# Editing a minibinder against general stress protein 26

A tryptophan on a short helix is the landmark of this site on bacterial general stress protein 26. Beside it lie strands rich in aromatic residues and methionine, bordered by charged loops. The starting design, a 65-residue helical minibinder, met this surface with its second and third helices and its C-terminal tail.

Target sequence: MPETKTHEEAVQKISKMIKKSRIVMLTTFTEEGHLHARPMAMQDIEFDGDLWFFTGKSSPKVHQIEDQPRVNVAFSDPEHQNYVSLSGRASLVIDAQKNKQFWTPAFEAWFPEGLDDPELALLKIHVDGAEYWDAPSSTVAHVVGFVQAKLTGKPGDPGDHAKVEL

Starting binder: DIEAMFELLSFEEAIELMFKLMEEYEEARKGGDDEAAEEIKQLLRILRRQMKERFGMDFAFARRR

Co-folded model of the target and the binder:
């Protein structure tokens, strides 16, 4: 049995699994109480427990998360049989220092006024749970396991499937 | 016409082109080629609009490093 994962080990595992992802699915609740998902572009992800997206303040997804902040972010890489499901809470962040930290000039195509664009904001997703399916070098399906490290005795991951609290 | 050409792209082709253009924009900026950088930026704006109109895609970008 593998050793019990710490919070830091879980974050690093997830970070490695999602590092090269280009498109992810963000699921939000609509005002009507449905689940609604759309693709989001991501590049050069450095996951530390939070995900950060630039967004326009007037985007429909901003209204949705302000009404109900619970979200899911799903990563799928069928070619390598890697899948990650992140559960978290989304919030809108207006922070000029963070904007500058995350900015690259190519984003001027989305925000014509750059860092001063009145629509520019950050969507922060604080991840509080994760579940992943990691295919090893074999194509054998991962063993489904559930580990709630914060609330259970010993977390177990008898294969390449885990659920952790972050 | 650029808009007509972009309308023929599949979703995957549009995504690949978008990231390629972003990379080329950064290279043109680094190399001081302002005319090329401006042309690439306008292509990205057209492509973004097409992707939103055709695929409903909403773009957001995670941290670069």

All structures here were computer models, and all outcomes were computed from them rather than measured. Each variant was compared with the baseline, the best design up to that point.

## Variant 1

R63->Q + R65->L left the ranking essentially unchanged. Binder R63 had formed a salt bridge with target E46; glutamine hydrogen-bonded to that residue's backbone instead and still lay against target F102. Position 65 only grazed the target with either side chain. The salt bridge seemed dispensable, and the starting design remained the baseline.

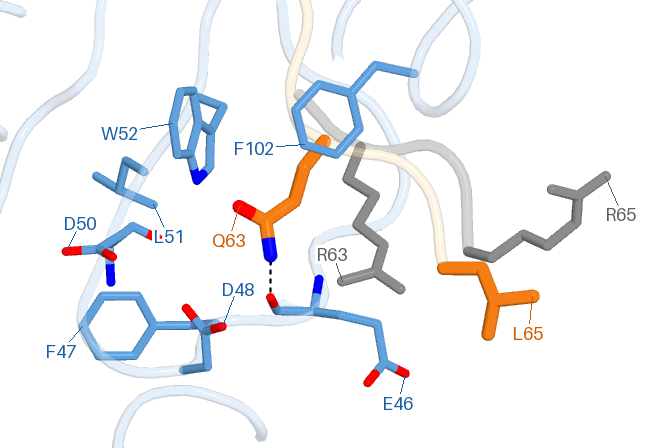
R63->Q + R65->L near target E46 and F102, with old side chains in gray, new ones in orange and target residues in blue. Each close-up shows one of several predicted models, with close polar atoms joined by dashes; the discussion ignores those that don't recur across predictions.

## Variant 2

E26->Q + K41->N + A60->R ranked lower and was dropped. Binder E26 had hydrogen-bonded to target T104 and the A106 backbone, binder K41 had paired with target E108, and binder A60 had rested on target F53. The variant could not be placed reliably, so weakened polar contacts and crowding by arginine both remained possible causes.

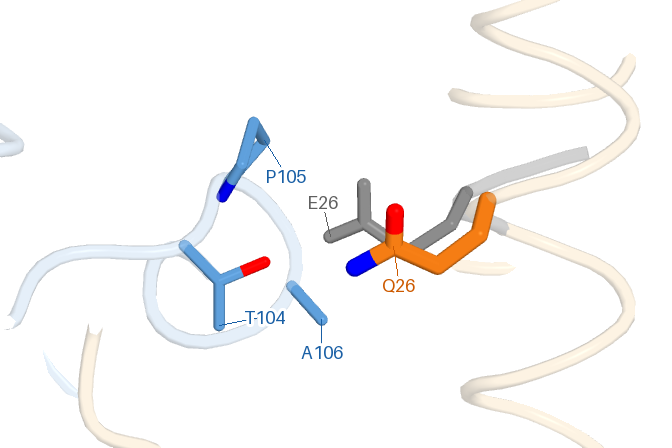
E26->Q overlaid on the earlier pose, beside target T104, P105 and A106.

## Variant 3

R48->K + R64->Q was predicted to bind more tightly. Lysine kept the contact with target W110 and added a hydrogen bond to the target A109 backbone. In the tail, position 64 left target T104 and paired backbone to backbone with target D44, while binder A60 and A62 paired similarly with target A41 and Q43. This strand-like arrangement may have helped, and both edits entered the baseline.

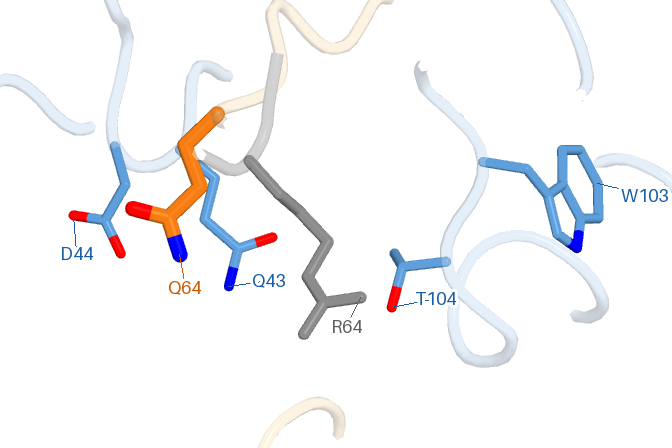
R64->Q with target Q43, D44 and T104.

## Variant 4

With F11->M + E26->D, the modelled interaction got stronger. On the second helix, position 11 moved its contact from target P39 to I23. Aspartate at 26 held the hydrogen bond to target T104 and made one to the A106 backbone. A short carboxylate is well suited to capping the start of a helix like this one, although the effects of the edits could not be separated. Both were kept.

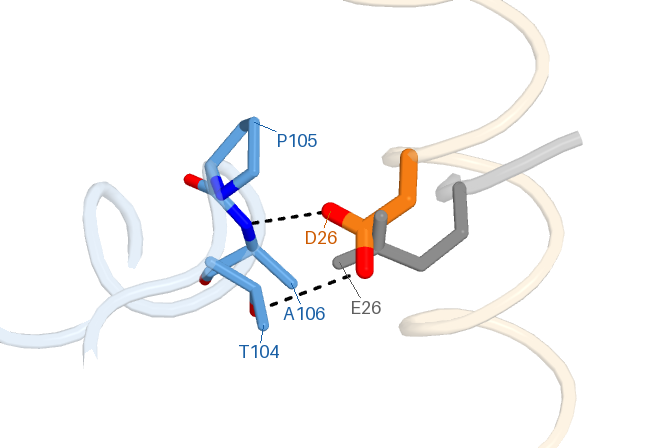
E26->D beside target T104, P105 and A106.

## Variant 5

F55->I + A62->E ranked far lower, gave no trustworthy pose and was discarded. Binder F55 had only brushed target P39, so any role it had may have been within the binder's fold. Binder A62 had sat loosely near target M42, D44, I45 and W52, where a glutamate might have faced both greasy surroundings and a like charge.

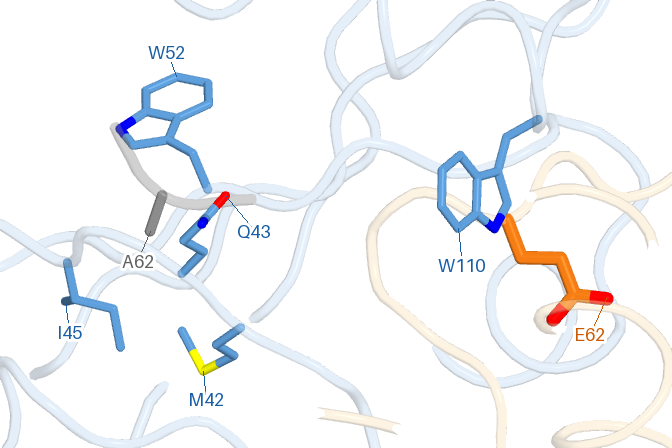
A62->E overlaid on the earlier pose, near target M42, I45 and W52.

## Variant 6

K41->F + A60->V + A62->P was predicted to boost binding. On the third helix, phenylalanine lay against target E108 and A109, where lysine had by now been making little contact.

The tail also settled differently. Valine at 60 exchanged backbone pairing with target A41 for pairing with F54 and reached target F107 and W110. Proline at 62, replacing a loosely held alanine, nestled among target W52, F53, F54, F102 and F107. Compact nonpolar side chains fit well against aromatic rings, which plausibly contributed. All three edits were carried forward.

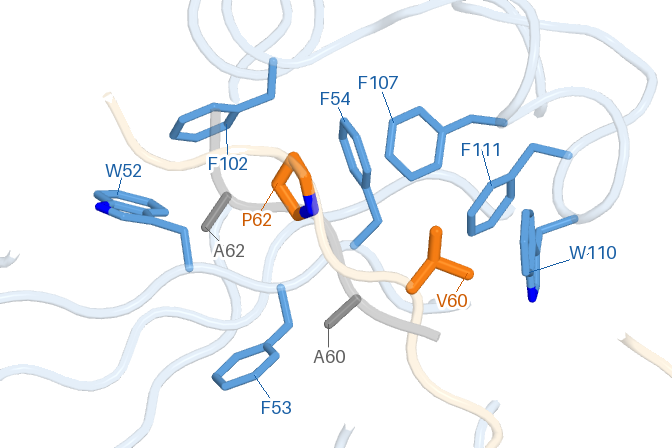
A62->P + A60->V among target W52, F53, F54, F107 and W110, with the old binder overlaid on the new pose.

## Variant 7

V60->Q + F61->L + R63->M was computed to be strongly unfavorable and was not kept. In the baseline, binder V60 had touched target F107 and W110, binder F61 had covered target M40, A41, M42 and F53, and binder R63 had formed a salt bridge with target D44. No dependable pose emerged. Polar glutamine among the aromatics was a reasonable suspect, but only one of several.

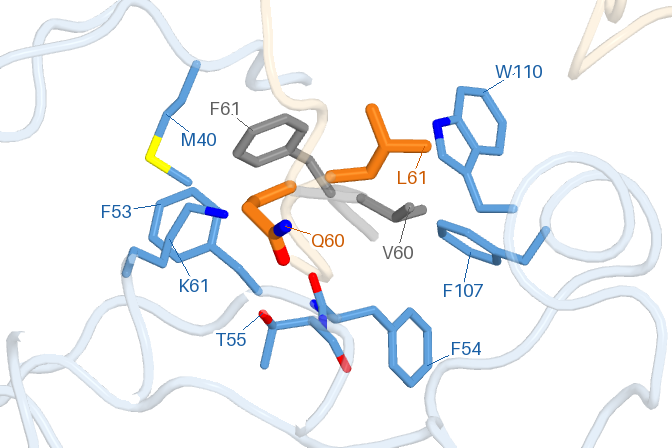
V60->Q + F61->L near target M40, F53, F107 and W110.

## Variant 8

I15->V + F61->S + R65->N ranked higher and became the baseline. Valine on the second helix retained target I23 and A41 and added R22. Serine at 61 still touched target M42 and F53, but now paired with the target A41 backbone and hydrogen-bonded with Q43. Removing the ring may have let the tail lie closer to the strand. Binder positions 63 and 65 both lost salt bridges to target D44, suggesting that neither was essential.

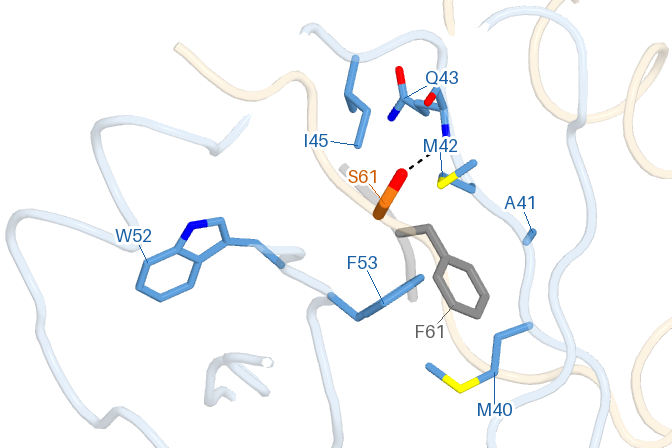
F61->S alongside target A41, M42, Q43 and F53.

## Variant 9

R29->V + M57->I + N65->R made no appreciable difference to predicted binding, and the baseline stood. Valine at 29 kept target P105 but gave up the salt bridge to E108. Isoleucine at 57 stayed on target P39, trading I23 and M40 for A41. Arginine at 65 scarcely reached target E46, while binder R63 regained its bridge to target D44. These changes were either minor or offset each other.

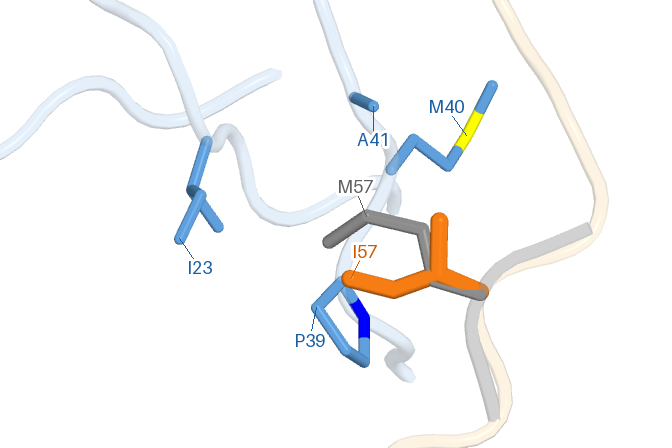
M57->I with target I23, P39, M40 and A41.

## Variant 10

M11->W + Y25->L + P62->L was predicted to bind much more weakly and was set aside. Binder M11 had rested on target I23 and P39, binder Y25 had covered target P105 and A106 while hydrogen-bonding to E108, and binder P62 had occupied the aromatic pocket. With three patches disturbed and no reliable pose, the loss could not be traced to one edit.

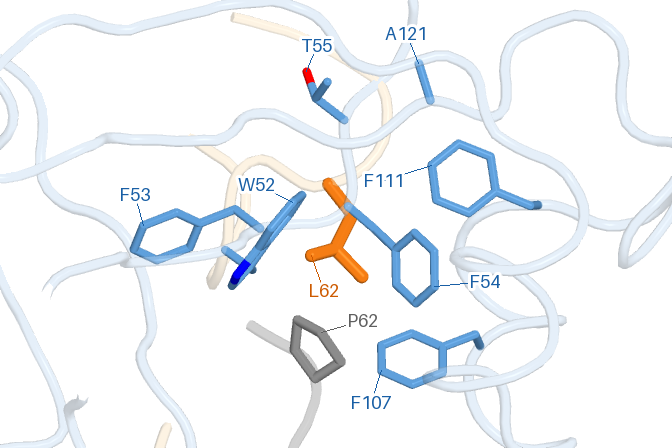
P62->L overlaid on the earlier pose, among target W52, F53, F54 and F107.

## Variant 11

For F19->V + M22->V + M57->A, the modelled interaction got far weaker, so the baseline stayed. Binder F19 had spanned target R22, A41, M42 and Q43; binder M22 had reached target A106, F107 and W110; binder M57 had covered target I23, P39 and M40. The pose became uncertain, but shortening all three probably removed much nonpolar contact. Valine also favors helices less than the residues it replaced.

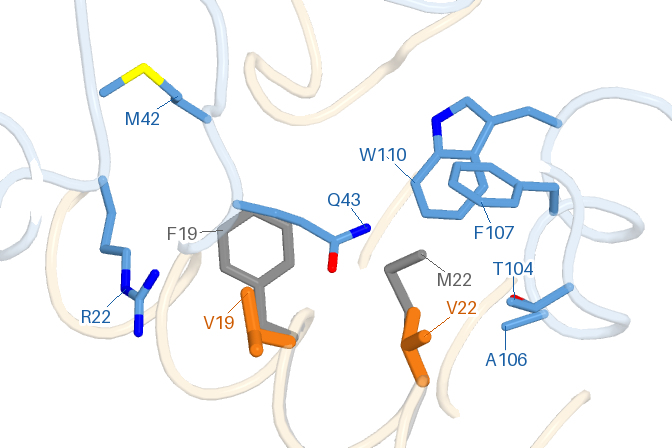
M22->V + F19->V overlaid on the earlier pose, near target R22, M42, F107 and W110.

## Variant 12

F19->Y + Y25->F + Q64->R was predicted to diminish binding and was not adopted. Tyrosine at 19 hydrogen-bonded to the backbone of target A41 and M42 but lost R22. Phenylalanine at 25, lacking a hydroxyl, lost the bond to target E108. Arginine at 64 abandoned target I45 and W52, and binder S61 lost a backbone bond to target Q43. The new hydrogen bonds apparently did not repay those losses.

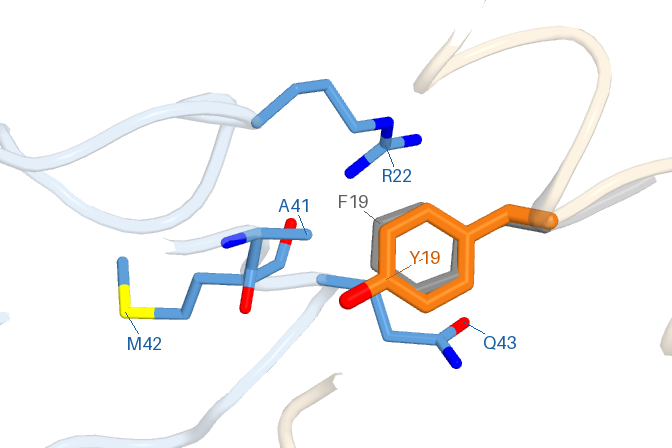
F19->Y with target R22, A41, M42 and Q43.

## Variant 13

D26->R + F41->Y ranked far below the baseline, which was retained. Binder D26 had been bonded to target T104 and the A106 backbone, and binder F41 had lain on target E108 and A109. There was no credible pose to inspect. Arginine seemed the likelier cause, since it is long, positive and unable to accept hydrogen bonds as aspartate does.

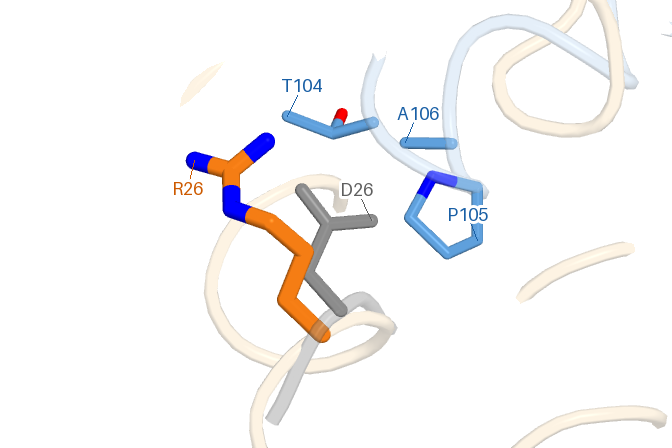
D26->R overlaid on the earlier pose, beside target T104, P105 and A106.

## Variant 14

F19->R + R29->E was computed to be highly unfavorable and went no further. Arginine at 19 bonded to the target M42 backbone, but lost the ring's contacts with target A41 and Q43 and brought positive charge close to target R22. Glutamate at 29 kept target P105 without the bridge to E108. Variant 9 had tolerated losing that bridge, which pointed toward position 19, though an acid near target E108 may also have hurt.

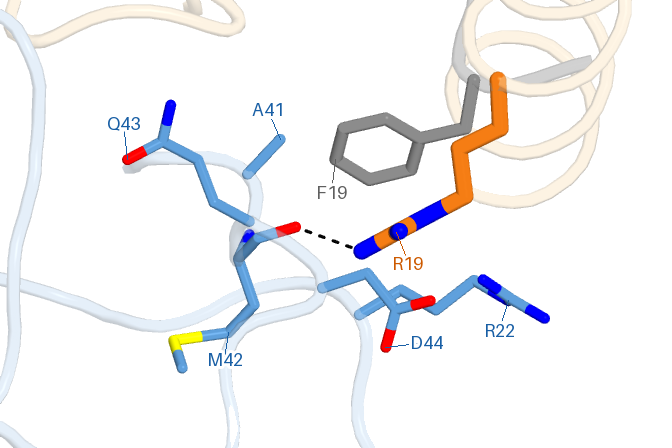
F19->R near target R22, A41, M42 and Q43.

## Variant 15

F59->S + R63->K was predicted to tighten binding. Binder F59 had leaned on target M40, T55, S59 and K61. Serine kept contact with target M40 and T55 and hydrogen-bonded to T55 and K61, while neighboring binder D58 gained a bond to target S59. Lysine at 63 only skimmed target Q43, which arginine had lain against. A small hydroxyl side chain seemed a better match for this polar rim, and both edits joined the baseline.

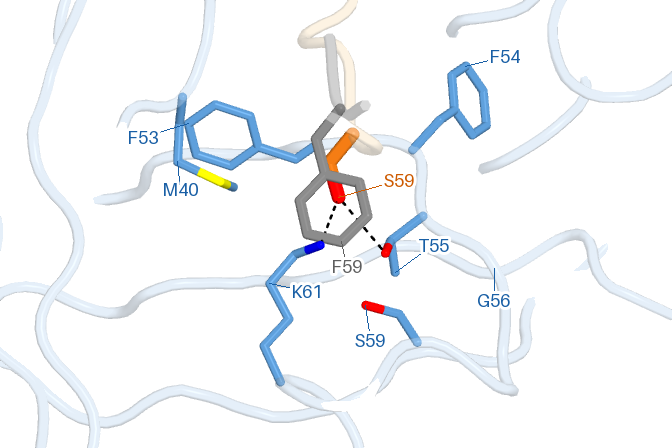
F59->S beside target M40, T55, S59 and K61.

## Variant 16

F19->D + P62->L ranked much lower and was dropped. Aspartate at 19 held only target Q43, losing R22, A41 and M42. Leucine at 62 touched the same aromatics as proline and paired with the target W52 backbone, but binder S61 and Q64 lost bonds to target Q43 and W52, respectively. Either the missing ring or the disturbed tail could have explained the fall.

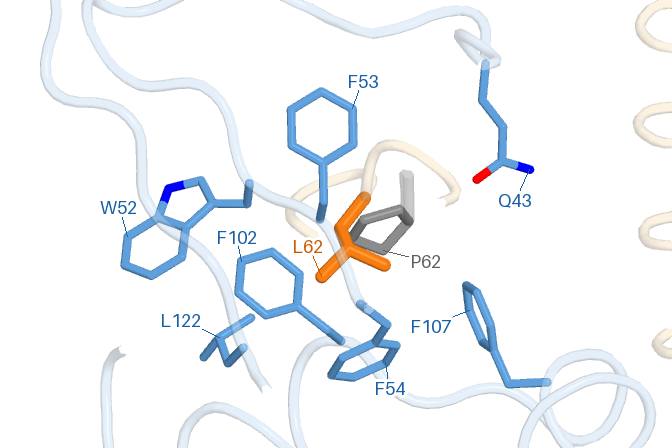
P62->L among target W52, F53, F54, F102 and F107.

## Variant 17

F19->Y + R29->P + F41->W was predicted to bind more weakly and was not carried forward. Tyrosine again bonded to the target A41 backbone and lost R22. Tryptophan at 41 touched the same target residues as phenylalanine. Proline at 29 lost target P105 and E108 and may have distorted its helix, since binder Y25 also lost its bond to target E108.

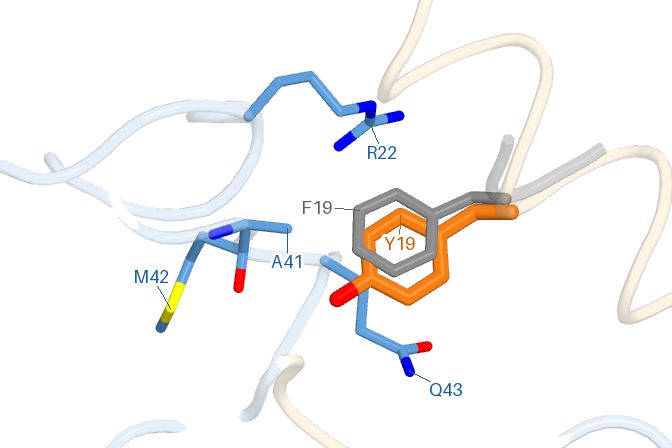
F19->Y near target R22, A41, M42 and Q43.

## Variant 18

M57->I + N65->R ranked level with the baseline and did not replace it. Isoleucine kept target P39 but lost I23, and arginine at 65 made only glancing contact with target Q101. As in variant 9, both positions appeared tolerant of these edits.

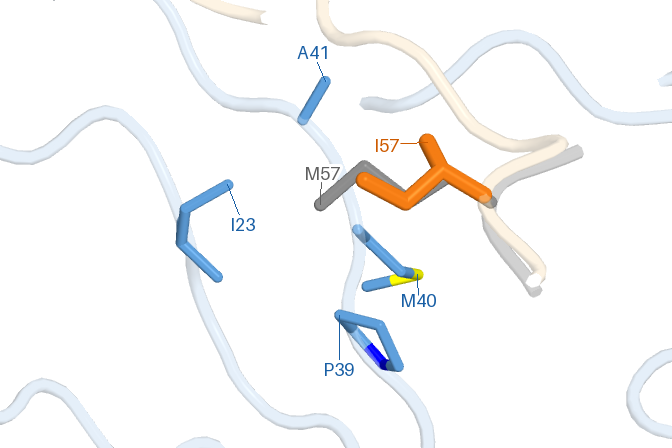
M57->I beside target I23, P39, M40 and A41.

## The best design and what the target favors

Variant 15 was the best overall, combining the edits from variants 3, 4, 6, 8 and 15. It ranked far above the start, with a confidently predicted interface.

Final binder: DIEAMFELLSMEEAVELMFKLMEEYDEARKGGDDEAAEEIFQLLRILKRQMKERFGMDSVSPKQN

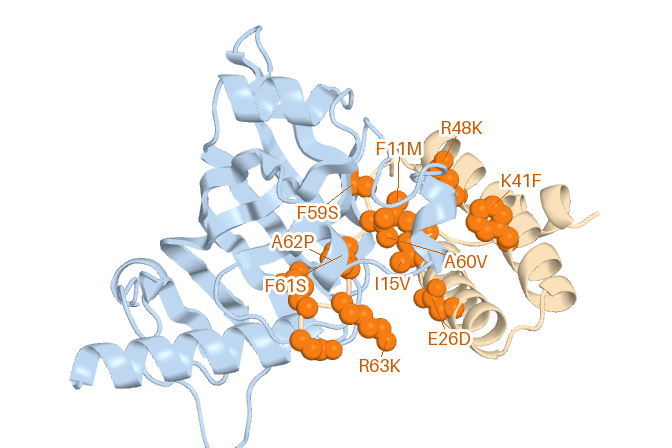
The final complex, with the target in pale blue, the binder in pale orange and side chains that differ from the start as orange spheres.

Because edits came in groups, preferences at single positions are inferences. On the helices, the predictions favored nonpolar cover: binder M11 and V15 on target I23, binder F19 between target R22 and Q43, binder M22 against target F107 and W110, and binder F41 on target A109. Binder D26 supplied a short hydrogen-bond acceptor at target T104 and A106, Y25 bonded to target E108, and K48 lay against target W110.

In the tail, the predictions favored small residues and backbone pairing. Binder V60 and P62 fitted the aromatic cluster, S59 and S61 hydrogen-bonded on either side, and Q64 reached the target W52 backbone. Binder position 57 accepted methionine or isoleucine, while 63 and 65 showed little need for salt bridges.

The changes to avoid were those recurring in lower-ranked variants: any tested replacement of binder F19, glutamine or arginine at 26 or 60, and larger side chains in place of proline at 62.